# Mutating a nanobody against a Nostocales response regulatory domain

How do you bind a surface where charged and greasy side chains sit side by side? This site, on a response regulatory domain-containing protein from Nostocales, is mostly helical and mixes glutamates with a lysine, an arginine and several leucines. A binder has to cover the nonpolar parts while compensating the charged groups for any water they lose.

The target sequence: MKYKNLEKAKAIIADNEGNNQLCLTFALEQEGWEVSQVQEGQETIEKVLEWRPDLLILDYHMLELTKVDISQLLPLHGIKPAVLLISSDSDLEKIASCFAIAYYLYKPFDIAEFLKTINSAYENYLNWRRYSQAVCQ

The starting nanobody (VHH): DVQLVESGGGVVQPGGSLRLSCVASGYAVSRLFVGWYRQAPGKEREKVAHITSRGDTGYADSAKGRFTISRDESKNTVYLQMNSLRPEDTAAYYCRAFNADSSKAYWGQGTLVTVSS

This is the structural model for those sequences.
């Protein structure tokens, strides 16, 4: 008996390029994720705060368009999703460090690389959730 | 289809207070993300405060400690209480609602706030 009453984990893909979103959405849906797509910076923040995803895949250009420090904003609302930062920017590692984002991928990447990184980010998220729940008990 | 109507703007002296109202129709305000935004002449529009459908609030640094966003579900209305107003708070203030289920956003017409000595 596996996963009999589990709800799908929720993912947001925030990227202003529609073709990239379609490819990544399909890959995540095949892995059992419920996926929502966002193409606007302001809408990204609103959707994250309302939908409270387990995973946020965030293009760096989109992150800049939000004009908010998500590392400060999301914890104030009790939201700590797994975050994957994606970009073609050669400074992506430095950028991820500045936002305290541990998981990132340089564009272009293949689907296998994408899913491997997602699995790592999500496992880290699950471990943190377990720790936080144990401490608050 | 959601309609938003703002009111409560006006002219006030520095240090004064105003309460803005955003009345929603066509959808329950308790199921919407609602935010207040402002735009001063020649400047970009900026977020001031928001309240989620769950009731969680957030504020821009410029508003923290002076402004309070709240919701009255019985009147389908979101308020922005603005205290200790400063000349730099002079702007057109806009209500924005976002329905996360439909991914649709709505804007009100705006209400003008002028803080002058």
């Amino acid at each position: 008996m596996k996963y009999k009453n589990l709800e799908k984990a929720k993912a947001i893909i925030a990227d202003n390029e529609g073709n990239n979103q379609l490819c990544l959405t399909f890959a995540l849906e095949q892995e059992g994720w419920e996926v929502s797509q966002v193409q606007e910076g302001q809408e990204t923040i609103e959707k994250v705060l309302e939908w409270r995803p387990d995973l946020l895949i965030l293009d760096y250009h989109m992150l800049e368009l939000t004009k908010v420090d998500i590392s400060q904003l999301l914890p104030l609302h009790g939201i700590k999703p797994a975050v994957l930062l994606i970009s073609s920017d050669s400074d992506l590692e430095k950028i991820a460090s500045c936002f305290a984002i541990a998981y990132y991928l340089y564009k272009p990447f293949d689907i296998a690389e994408f899913l491997k990184t997602i699995n790592s980010a999500y496992e880290n998220y699950l471990n943190w959730r377990r720790y936080s729940q144990a401490v608050c008990q | 289809d959601v309609q938003l109507v703002e009111s409560g703007g006006g002219v006030v002296q520095p240090g004064g207070s105003l309460r803005l109202s955003c009345v929603a129709s066509g959808y329950a305000v308790s199921r919407l993300f609602v935010g207040w935004y402002r735009q001063a002449p020649g400047k970009e529009r900026e977020k001031v405060a928001h309240i989620t459908s769950r009731g969680d609030t957030g504020y821009a640094d410029s508003a923290k400690g002076r402004f309070t966003i709240s919701r009255d579900e019985s009147k389908n209305t979101v308020y922005l209480q603005m205290n200790s107003l400063r000349p730099e708070d002079t702007a057109a203030y806009y209500c924005r609602a976002f329905n996360a289920d439909s991914s649709k956003a709505y804007w009100g017409q705006g209400t003008l706030v002028t803080v002058s000595s």

All structures and binding changes here come from computation, with nothing measured at the bench. Numbering runs sequentially along each chain rather than following an antibody scheme, and every mutation is in the binder. The starting nanobody serves as the first lead.

## R96H

The binder bearing R96H is predicted to fall far short of the current lead. In CDR3, Arg96 forms a salt bridge with target Glu46 and a hydrogen bond to target Gln42, while the histidine variant has no reliable pose. Histidine is shorter and mostly neutral, so it probably cannot replace that charge pairing.

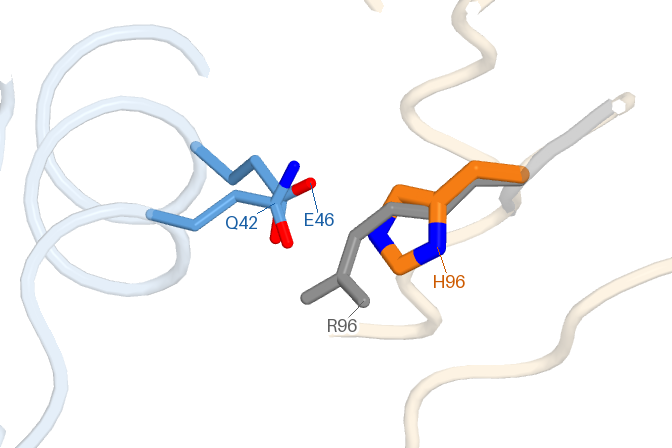
R96H overlaid on the earlier pose near target Gln42 and Glu46, with the old side chain gray, the new one orange and target residues blue. These views use one predicted model apiece and draw its polar contacts as dashes; a bond that most other predictions lack is treated as absent in the text.

## A100S and S103N

With A100S and S103N, both in CDR3, the binder is predicted to grip the target better. Ser100 keeps the backbone hydrogen bond to target Lys47 and adds another hydrogen bond to it. Asn103 also holds that lysine, and reaches target Ser36 and the Gln37 backbone.

Elsewhere, binder Arg54 gains a hydrogen bond to the target's Glu50 backbone, and Arg96 loses its bond to target Gln42. The richer polar network plausibly explains the gain, though neither mutation is tested alone. Both carry forward.

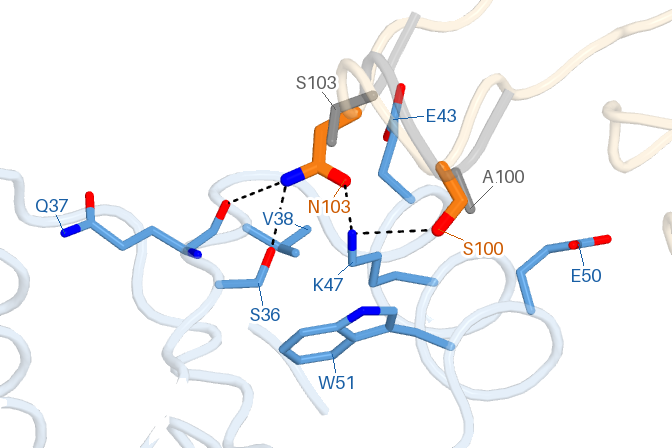
A100S and S103N with target Ser36, Gln37, Lys47 and Glu50.

## T52H and N103W

T52H and N103W make the nanobody bind far worse in the prediction, leaving no dependable pose. Thr52 in CDR2 only grazes target Leu49 and Glu50, whereas Asn103 bonds to target Ser36, Gln37 and Lys47. A bulky indole probably fits that polar spot badly, but the histidine may contribute.

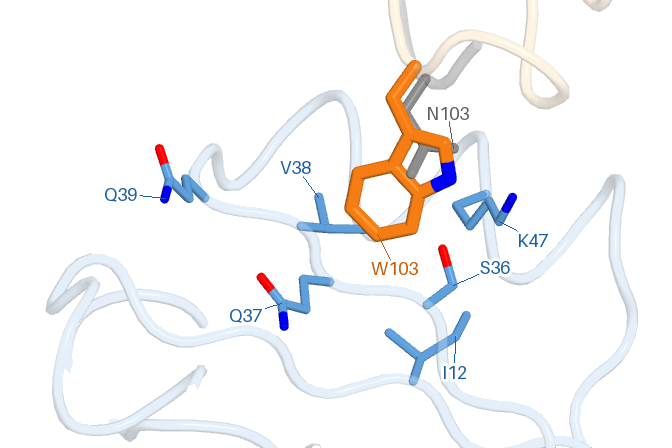
N103W overlaid on the earlier pose near target Ser36, Gln37 and Lys47.

## D56E and G58L

D56E and G58L in CDR2 strengthen predicted binding. Asp56 in the current lead hardly reaches target His77, while the longer Glu56 forms a salt bridge with target Arg52. Gly58 has no stable contact, but Leu58 nestles against target Leu73, Leu76 and His77.

Binder Ala105 also picks up target Glu43, while framework Glu44 loses its salt bridge to target Lys67. The new charge pair, the nonpolar coverage or both could account for the gain. This variant becomes the current lead.

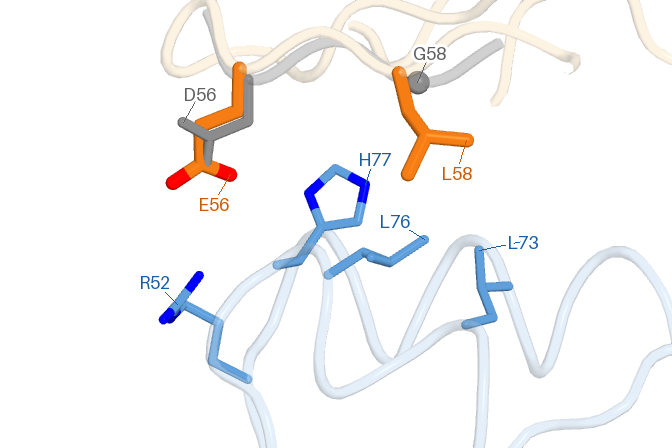
D56E and G58L with target Arg52, Leu73, Leu76 and His77.

## R96E and S100I

The variant bearing R96E and S100I is predicted to underperform the current lead by a wide margin, and cannot be placed with confidence. Arg96 by now pairs with both target Glu43 and Glu46, so a glutamate there would likely be repelled. Isoleucine also removes the Ser100 hydroxyl beside target Lys47.

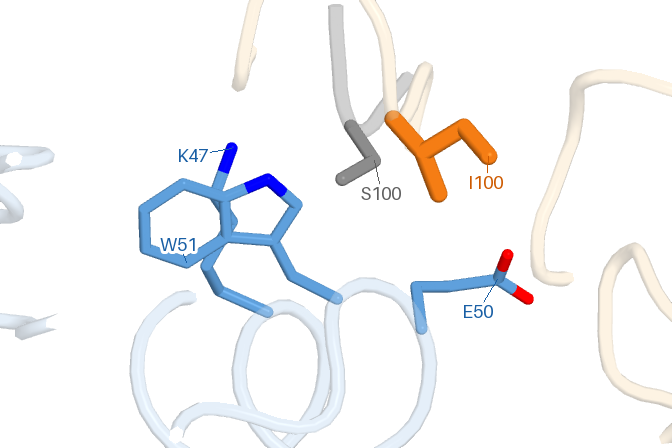
S100I overlaid on the earlier pose near target Lys47, Glu50 and Trp51.

## T52R and R96N

With T52R and R96N, the modelled grip is far worse, and no trustworthy pose emerges. Neutral asparagine cannot reproduce the salt bridges to target Glu43 and Glu46. An arginine at binder position 52, where threonine only brushes target Glu50 and His77, does not rescue the variant.

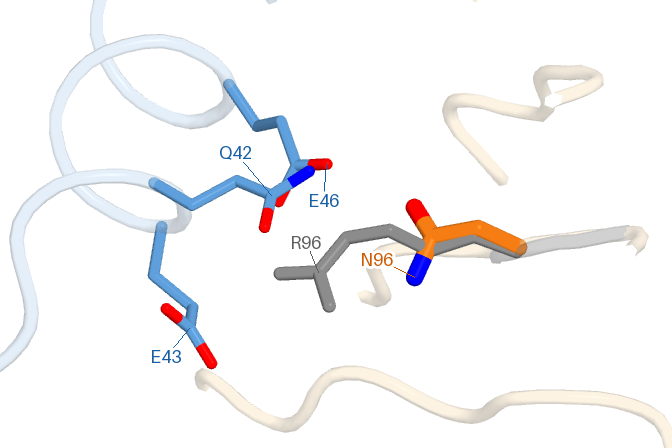
R96N overlaid on the earlier pose near target Gln42, Glu43 and Glu46.

## L32F and R96Y

L32F and R96Y make computed binding far weaker, with the pose unresolved. Leu32 in CDR1 has only marginal contact with target Glu50, so losing the Arg96 salt bridges is the likelier cause. Tyrosine offers bulk but no positive charge.

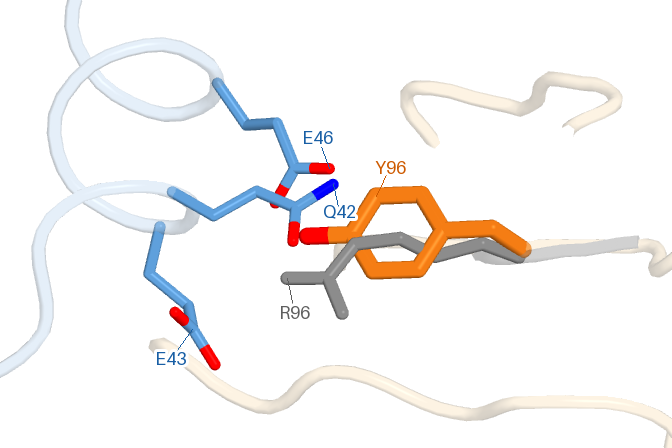
R96Y overlaid on the earlier pose near target Gln42, Glu43 and Glu46.

## F33V and E56I

F33V and E56I greatly weaken predicted binding. Phe33 in CDR1 lies across target Glu46, Leu49 and Glu50, but the shorter valine reaches only Glu50. Ile56 rests on target His77 and gives up the salt bridge to target Arg52.

Binder His50, Arg54 and Arg96 also each lose a contact, with target His77, Leu49 and Glu46 respectively, which suggests a wider loosening.

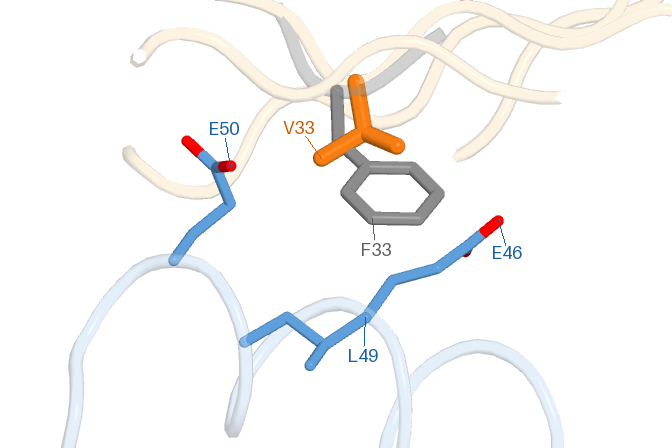
F33V with target Glu46, Leu49 and Glu50.

## F33L

The binder bearing F33L is predicted to outperform the current lead, and replaces it. Leucine touches the same target residues as phenylalanine (Glu46, Leu49 and Glu50), so the contacts don't explain the gain. A flexible aliphatic side chain may simply fit this helix better than a flat ring.

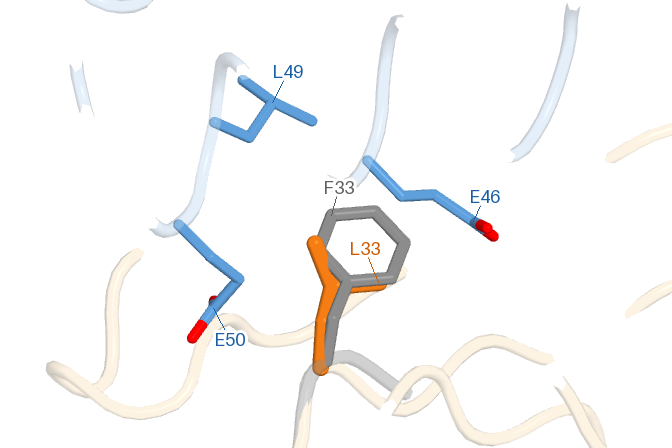
F33L with target Glu46, Leu49 and Glu50.

## L33D and L58Y

With L33D and L58Y, the binder is expected to hold the target far less well, and has no credible pose. Aspartate would put a negative charge next to target Glu46 and Glu50. Tyrosine would bring a larger, more polar group to target Leu73, Leu76 and His77. Either could hurt.

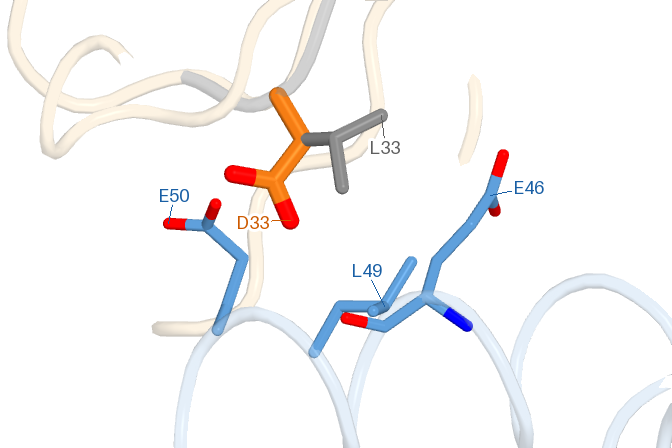
L33D overlaid on the earlier pose near target Glu46, Leu49 and Glu50.

## L58F and F98S

L58F and F98S make predicted binding much worse. Phe58 keeps target Leu73 but loses Leu76 and His77. In CDR3, Phe98 covers target Glu43, Glu46 and Lys47, whereas serine contacts only Glu46, albeit with a hydrogen bond.

The Arg96 salt bridge to target Glu43 and a Ser100 hydrogen bond to target Lys47 also disappear. Reduced packing at either mutated position could be responsible.

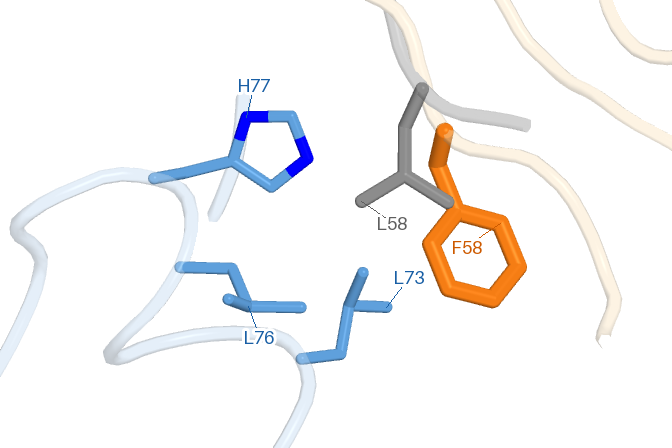
L58F with target Leu73, Leu76 and His77.

## E56L and N103S

E56L and N103S weaken modelled binding. Leu56 trades the salt bridge with target Arg52 for contact with His77. Ser103 still bonds to target Lys47 but no longer reaches Ser36 or Gln37. Binder Arg54 and Ser100 each lose a hydrogen bond too. The decline fits a useful role for these polar contacts, without showing which matters most.

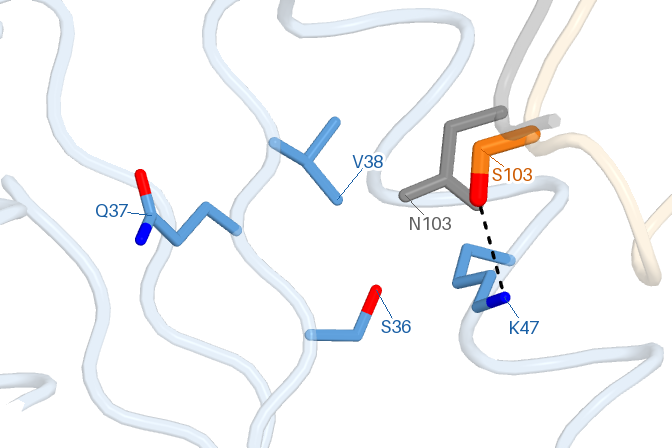
N103S with target Ser36, Gln37, Val38 and Lys47.

## T57I and S102T

The variant bearing T57I and S102T is predicted to perform like the current lead, which stays. Position 57 in CDR2 only skims target His77 with either side chain, and position 102 in CDR3 makes no lasting contact before or after.

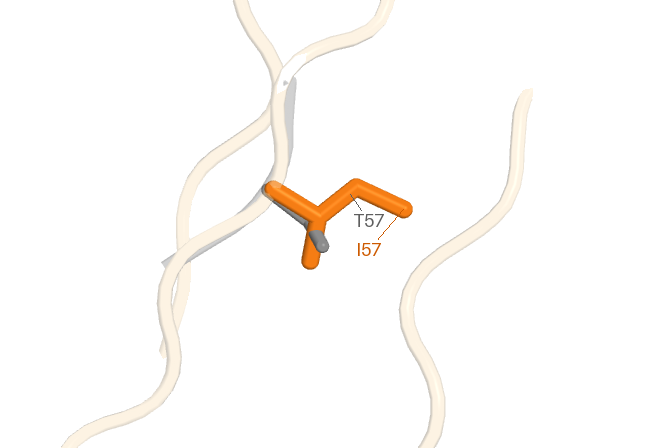
T57I, with no target residue close enough to draw.

## L33D

With L33D alone, the predicted grip is far worse and no reliable pose is found. The aspartate is therefore enough to do the damage without L58Y. It likely gives up leucine's packing against target Leu49 while repelling the neighbouring Glu46 and Glu50.

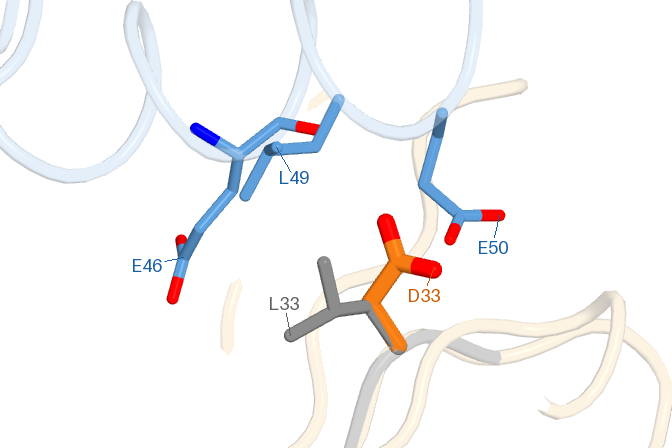
L33D superimposed on the earlier pose beside target Glu46, Leu49 and Glu50.

## T57I

T57I alone makes little difference to computed binding and is not kept. The faint contact with target His77 disappears, suggesting that it contributes little.

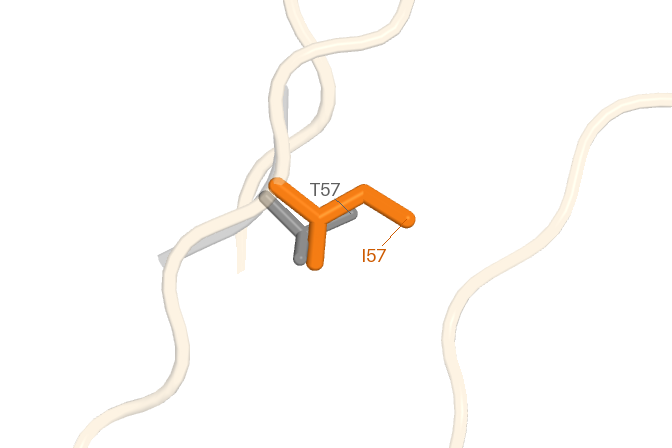
The T57I site, with no target residue within drawing range.

## E56D and R96Q

E56D and R96Q sharply weaken predicted binding and leave the pose uncertain. The shorter aspartate may struggle to reach target Arg52. Glutamine can form hydrogen bonds but lacks the charge to pair with target Glu43 and Glu46.

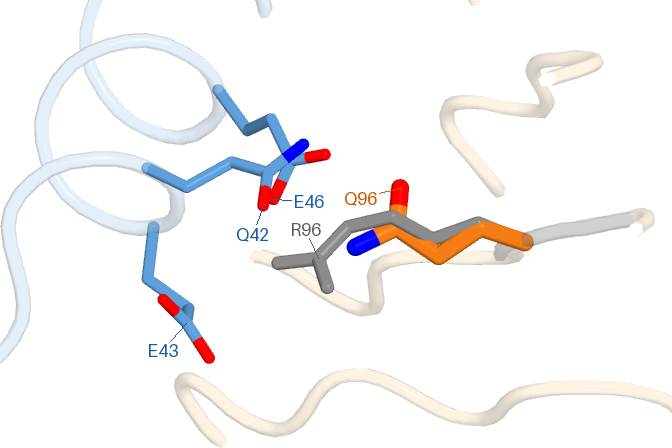
R96Q overlaid on the earlier pose near target Gln42, Glu43 and Glu46.

## S53R and R96H

The binder bearing S53R and R96H is predicted to trail the current lead badly, with no convincing pose. Ser53 in CDR2 bonds to target Glu50 through both backbone and side chain, a close fit that arginine may disturb. R96H removes the charge facing target Glu43 and Glu46, and is already very costly alone in the starting design, so the effect of S53R remains unknown.

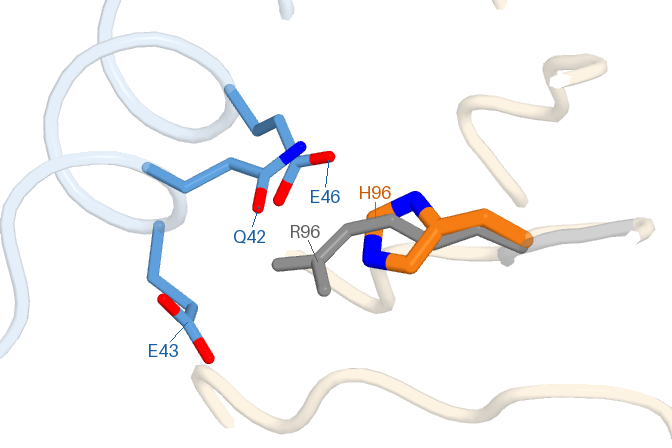
R96H overlaid on the earlier pose near target Gln42, Glu43 and Glu46.

## What this target wants

The best design carries F33L, D56E, G58L, A100S and S103N. It has a confidently modelled interface and is predicted to bind far better than the start.

Its sequence: DVQLVESGGGVVQPGGSLRLSCVASGYAVSRLLVGWYRQAPGKEREKVAHITSRGETLYADSAKGRFTISRDESKNTVYLQMNSLRPEDTAAYYCRAFNSDSNKAYWGQGTLVTVSS

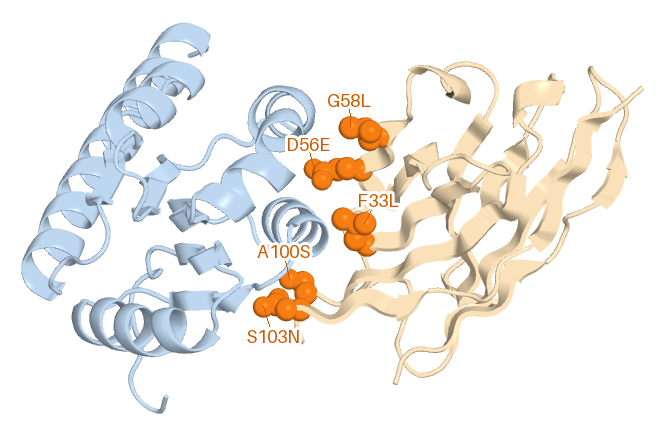
The final complex, with the target pale blue, the binder pale orange and the mutated side chains as orange spheres.

The predictions favor arginine at binder position 96, facing target Glu43 and Glu46. Every variant lacking it fares far worse, though only histidine is tested alone. At binder position 33 they favor a nonpolar side chain that spans target Glu46, Leu49 and Glu50, with leucine ahead of phenylalanine.

Evidence for the other contacts comes from paired mutations and is less certain. It favors binder Phe98 over the charged helix, Leu58 on the target's Leu73 and Leu76 patch, and Glu56 opposite target Arg52. Compact polar residues supply hydrogen bonds: Ser53 to target Glu50, Ser100 to target Lys47, and Asn103 to that lysine and the nearby strand. Binder positions 57 and 102 tolerate the changes tried.

The predictions argue against removing the positive charge at binder position 96 or placing an acid at 33. More tentatively, they disfavor small side chains at 33 and 98 and large aromatics at 58 and 103.